The target was a flavin reductase family protein from the Asgard group.

Target sequence: MLKKIEKGNSDLYPNPVALISAEYEGKESIITLAWVGTVCSSPPMVSISIRPSRFSYELVKSSREFVINIPTSSMIKQINLCGSKSGKTTDKWRICGFTKQLSKTISVPAIAECPVNMECKVTQVISLGSHEMFIAEVTQVHKDPDIHEKDGEMVVFARGKGGNYGKISRIM

Starting nanobody, numbered sequentially along the chain: QVQLQESGGGLVQPGGSLRLSCAASGSVSSIDAMGWYRQPPGKQREWVATITFDGVIYYADSVKGRFAISRDNAKNTVYLQMNDLKPEDTAVYYCNAEEMWDDSWGQGTQVTVSS

All structures and binding outcomes described here were computational predictions, and none came from an assay.

## Round 1: Y58G and E98L

Together, Y58G in CDR2 and E98L in CDR3 were predicted to destabilize the complex. The binder's Tyr58 had rested against target Ser53 and Lys88 and hydrogen-bonded to Ser86; glycine kept no lasting contact. Leu98 still lay against target Arg51, but lacked the carboxylate with which Glu98 had paired with that arginine and hydrogen-bonded to Ser53. Either change could have been costly, and the starting sequence remained the working design.

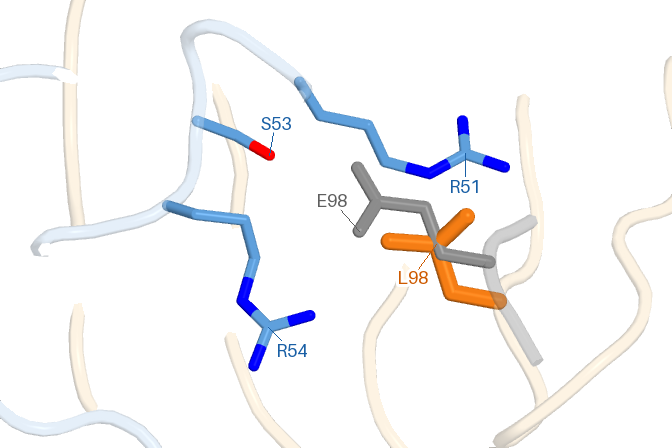
E98L beside target Arg51, Ser53 and Arg54, with the old side chain gray, the new one orange and target residues blue. Each close-up shows one of several predicted models, with close polar atoms joined by dashes; a bond that most other predictions lack is treated as absent in the text.

## Round 2: D54L and Y58R

The CDR2 mutations D54L and Y58R gave a poorer predicted binder. Leu54 touched target Gly87 in place of the hydrogen bond from Asp54 to target Thr89. Arg58 reached the target's Glu58 and Pro52 backbone, but the salt bridge between binder Glu98 and target Arg51 disappeared. The new charge pair apparently did not repay the losses.

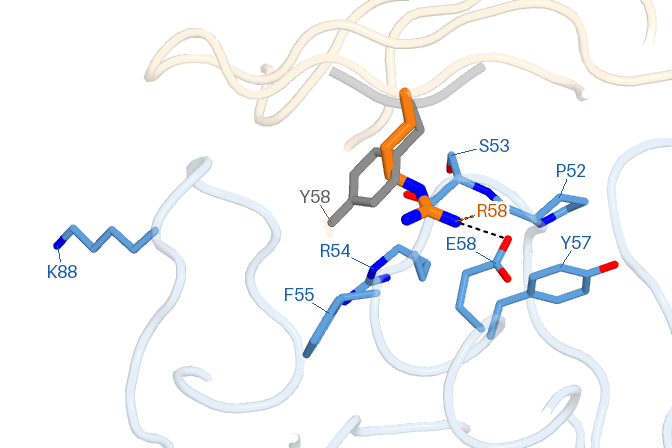
Y58R with target residues including Pro52, Glu58 and Lys88.

## Round 3: I57P and E98L

Combining I57P in CDR2 with E98L was computed to be strongly unfavorable. No reliable bound arrangement emerged. The binder's Ile57 had only grazed target Lys88, so proline may have distorted the backbone, compounding the loss of the charge at 98.

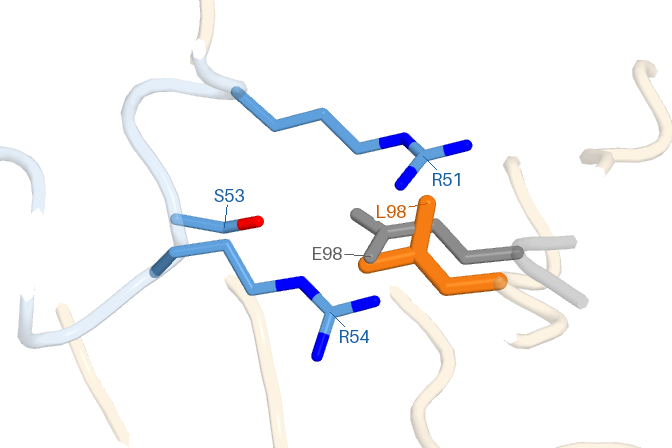
E98L near target Arg51, Ser53 and Arg54.

## Round 4: Y58T and D103N

Y58T with the CDR3 mutation D103N left the prediction essentially unchanged, and the pair was not retained. Thr58 only brushed target Ser53 and Lys88. Asn103 replaced a salt bridge to target Arg51 with a hydrogen bond, while the backbone of binder Glu99 and Asp102 also engaged that arginine, perhaps compensating.

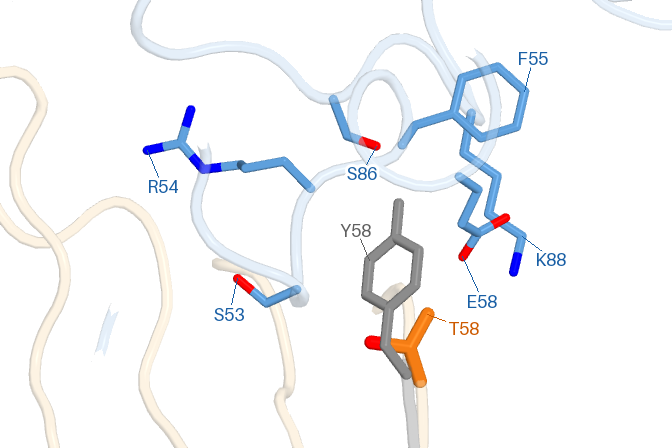
Y58T among target residues including Ser53, Ser86 and Lys88.

## Round 5: T50Y and E98A

T50Y in CDR2 and E98A produced a large predicted loss. The complex could not be modelled with confidence. Binder Thr50 and Glu98 had both met target Ser53, so adding a ring while deleting the carboxylate probably disturbed one shared patch.

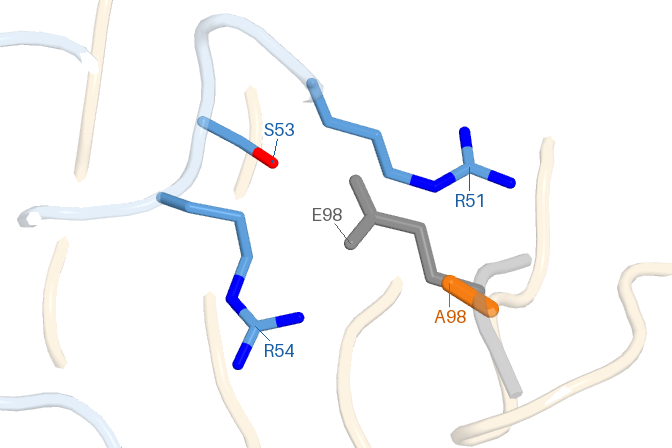
E98A beside target Arg51, Ser53 and Arg54.

## Round 6: T50I and E98L

With T50I and E98L, the design came out far behind in the prediction. Again there was no dependable model of the complex. Both binder positions had become hydrophobic opposite the polar target loop carrying Arg51 and Ser53, a plausible mismatch.

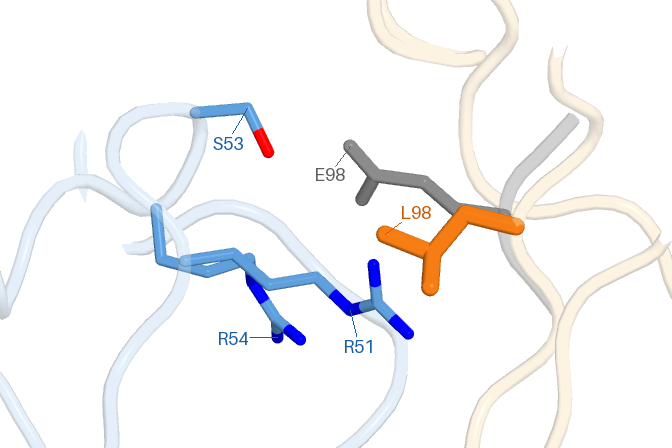
E98L facing target Arg51, Ser53 and Arg54.

## Round 7: T50I

T50I alone was predicted to destabilize the complex. Ile50 sat against target Ser53 just as threonine had, so the contacts offered no explanation; extra bulk or the missing hydroxyl may have mattered. The milder loss than in round 6 suggested that E98L had added a cost of its own.

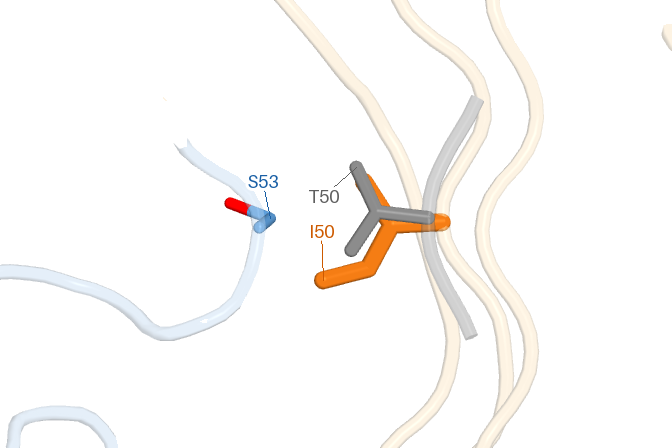
T50I next to target Ser53.

## Round 8: T50L and D54Q

T50L and D54Q made a much poorer predicted binder. No trustworthy placement on the target was found. The pair enlarged the binder residue facing target Ser53 and neutralized the one hydrogen-bonded to Thr89, but their effects could not be separated.

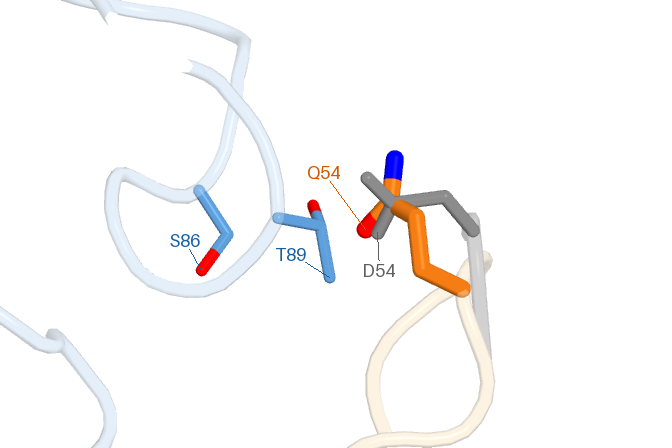
D54Q near target Ser86 and Thr89.

## Round 9: N96Y

N96Y, at the base of CDR3, was computed to be about neutral and was set aside. Asn96 had skimmed target Arg51, and tyrosine skimmed Ser53 instead, while binder Tyr58 lost its contact with that serine. The ring seemed to be accommodated without finding a useful partner.

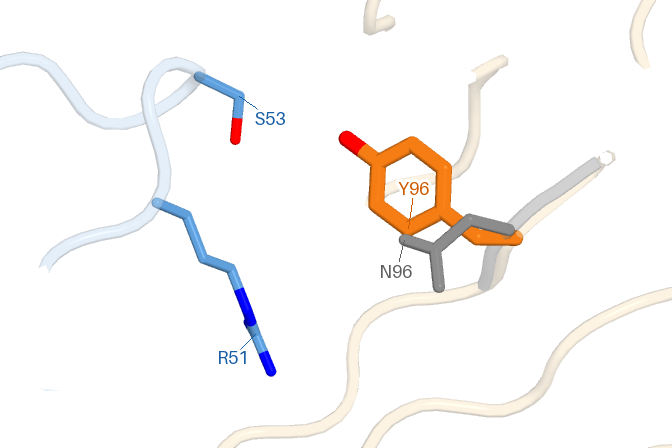
N96Y with target Arg51 and Ser53.

## Round 10: Y58S

Y58S was predicted to stabilize the complex and entered the working design. Serine gave up the tyrosine's hydrogen bond to target Ser86 and only lightly touched Ser53 and Lys88. Elsewhere, binder Asp54 let go of target Thr89, and binder Asp102 formed a salt bridge with target Lys161. The local contacts did not explain the gain, though removing the ring may have let the nanobody settle differently.

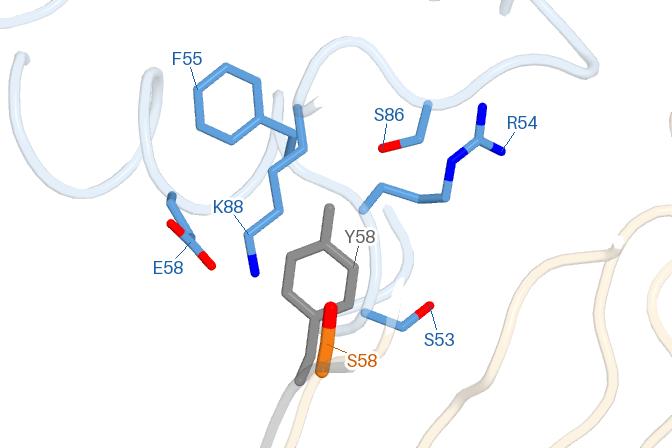
Y58S among target residues including Ser53, Ser86 and Lys88.

## Round 11: D32A

D32A in CDR1 brought neither a predicted gain nor a loss, and aspartate stayed. Asp32 had leaned on Ser84 in a target helix, whereas alanine made no persistent contact. That interaction evidently contributed little.

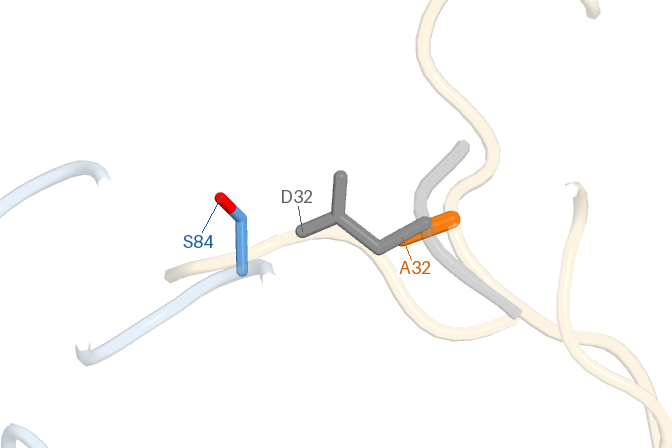
D32A opposite target Ser84.

## Round 12: T52F and W101F

T52F in CDR2 and W101F in CDR3 came out ahead in the prediction, and both joined the working design. Thr52 had lacked a steady partner, but Phe52 offered a broad face to target Arg54 and Ser86. Phe101 kept the tryptophan's contacts with target Val17, Thr32, Ala34, Phe157 and Tyr165, a largely hydrophobic surface, while losing Gly163 and the hydrogen bond to Tyr165. Binder Met100 drew away from target Thr32 and Ile79, and the salt bridge to target Lys161 vanished. The new aromatic contact may have helped, but neither mutation was tested alone.

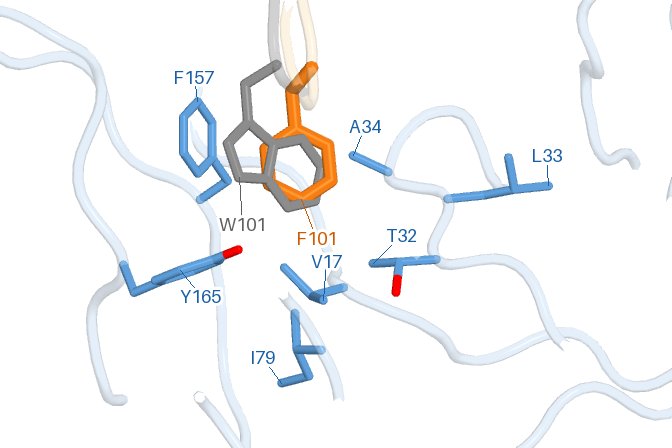
W101F against target residues including Val17, Thr32, Ala34, Phe157 and Tyr165.

## Round 13: D103N

D103N by itself was computed to make no appreciable difference and was not kept. As in round 4, a hydrogen bond replaced the salt bridge to target Arg51, and the backbone of binder Glu99 joined in. With binder Glu98 still present, a neutral acceptor seemed sufficient at 103.

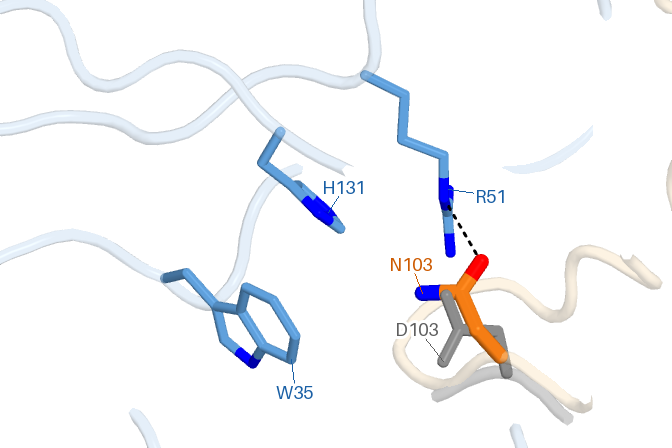
D103N near target Trp35, Arg51 and His131.

## Round 14: D102E

D102E in CDR3 came out level in the prediction, leaving the working design as it was. Glutamate preserved the backbone hydrogen bond to target Arg51 and reached target Tyr13 with another. Binder Asp103 lost some close contact with Arg51, possibly offsetting the addition.

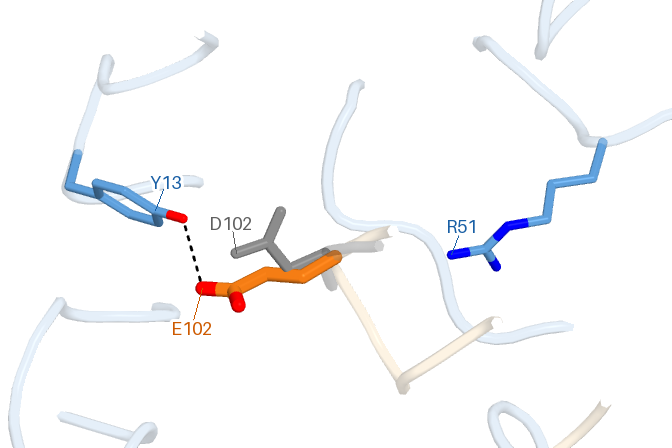
D102E with target Tyr13 and Arg51.

## Round 15: T50Y and V56M

The CDR2 pair T50Y and V56M was computed to be unfavorable. Tyr50 stayed against target Ser53 and hydrogen-bonded to Arg51, but binder Glu98 lost its bond to Ser53. Met56 retained the valine's contact with target Thr89 but not Lys88, and binder Phe52 and Ile57 released target Ser86 and Lys88, respectively. The larger side chains may have pushed CDR2 away from this loop.

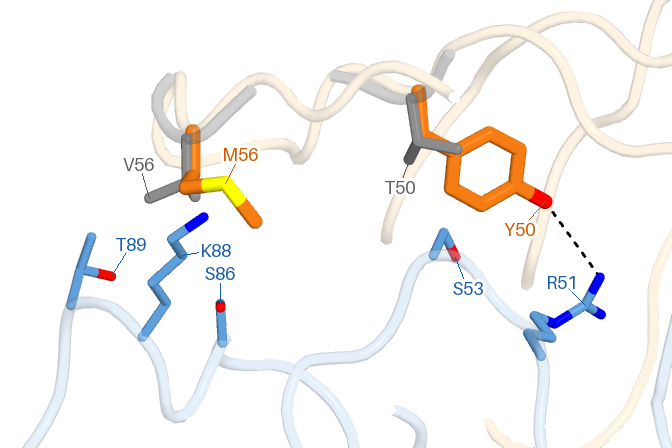
T50Y and V56M with target Arg51, Ser53, Ser86, Lys88 and Thr89.

## Round 16: F101Y and D103Y

F101Y and D103Y resulted in a predicted loss. Tyr101 hydrogen-bonded to target Tyr165 but left Val17. Tyr103 spread across target Trp35, Arg51 and His131, exchanging the aspartate's salt bridge for hydrogen bonds, while binder Glu98 lost a salt bridge to target Arg54. Because round 13 had tolerated losing the charge at 103, ring bulk there or the hydroxyl at 101 seemed likelier causes.

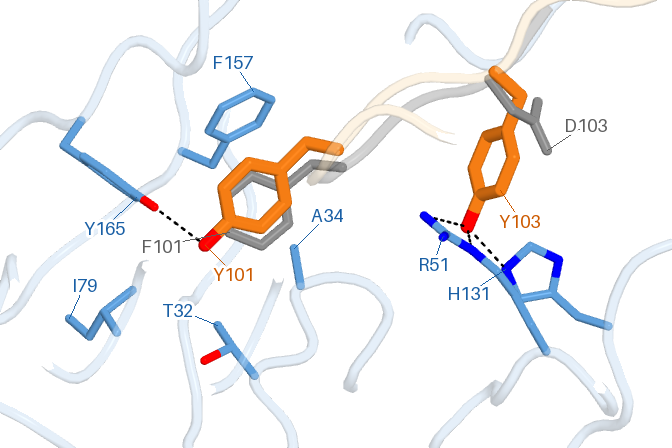
F101Y and D103Y with target residues including Arg51, His131, Phe157 and Tyr165.

## Round 17: S58A and D103E

S58A with D103E made a comparable predicted binder, and neither was carried forward. Ala58 remained marginal to the interface, just brushing target Ser53, and Glu103 preserved the salt bridge to target Arg51. Both positions appeared to accept conservative changes.

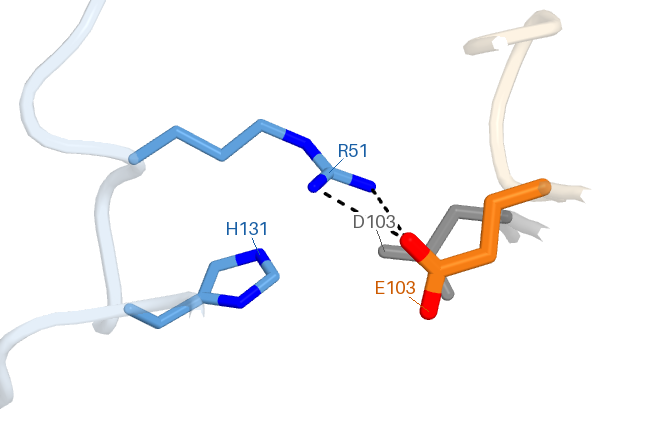
D103E beside target Arg51 and His131.

## Round 18: D32H and D54E

D32H and D54E yielded a predicted gain and were adopted. His32 rested on target Ser84, as aspartate had. Asp54 no longer had a stable partner, whereas the longer Glu54 formed a salt bridge with target Lys85 and a hydrogen bond to the Ser86 backbone. Binder Met100 regained target Ile79, although binder Glu98 lost its bonds to target Ser53 and Arg54. The glutamate's reach was a plausible explanation, but histidine could also have contributed.

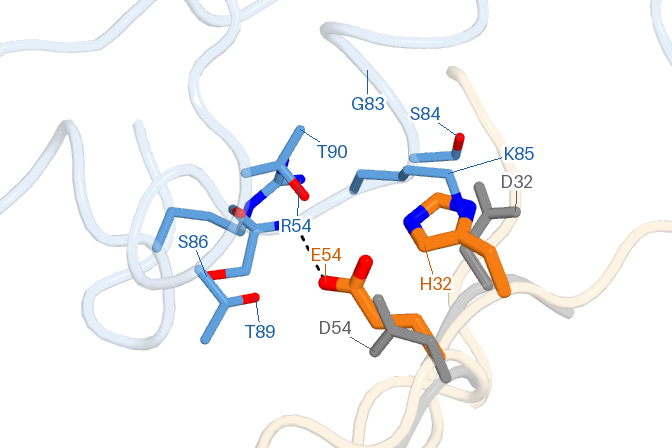
D32H and D54E with target residues including Ser84, Lys85 and Ser86.

## What the predictions favored

The best design combined D32H, T52F, D54E, Y58S and W101F. It was a far better predicted binder than the starting nanobody, with a confidently modelled interface.

Final sequence: QVQLQESGGGLVQPGGSLRLSCAASGSVSSIHAMGWYRQPPGKQREWVATIFFEGVISYADSVKGRFAISRDNAKNTVYLQMNDLKPEDTAVYYCNAEEMFDDSWGQGTQVTVSS

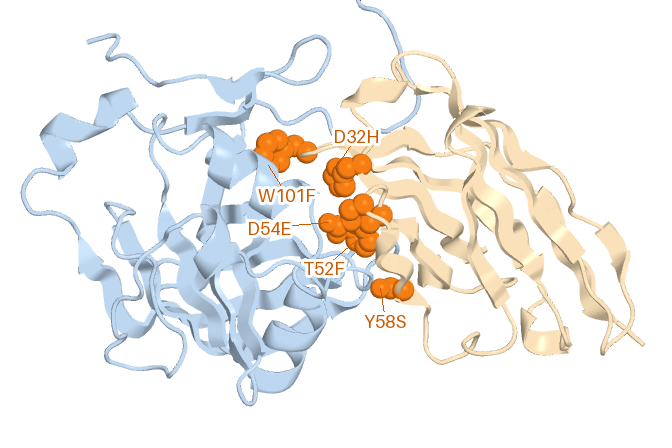
The final complex, with the target pale blue, the binder pale orange and the side chains that differ from the start as orange spheres.

The predictions favored polar partners around target Arg51. Binder Glu98 and Asp103 supplied salt bridges, supported by hydrogen bonds from Tyr37 and Asn96. Position 103 also accepted asparagine or glutamate. Nearby, they favored hydrophobic CDR3 side chains: Phe101 on the target surface around Val17, Phe157 and Tyr165, and Met100 against the helix bearing Ile79. Binder framework residues Gln44, Trp47 and Trp105 met target Leu128, Pro52 and Ser130, respectively, though none was varied.

In CDR2, the preferred combination was a small Thr50 against target Ser53, an aromatic Phe52 against Arg54 and Ser86, a long acidic Glu54 reaching Lys85, a compact Val56 by Lys88 and Thr89, and a small residue at 58. Of the adopted mutations, only Y58S was shown to be a predicted gain on its own.

The predictions argued against replacing Glu98 with a nonpolar residue, enlarging Thr50, and introducing proline at 57 or tyrosines at both 101 and 103, although most of that evidence came from paired mutations.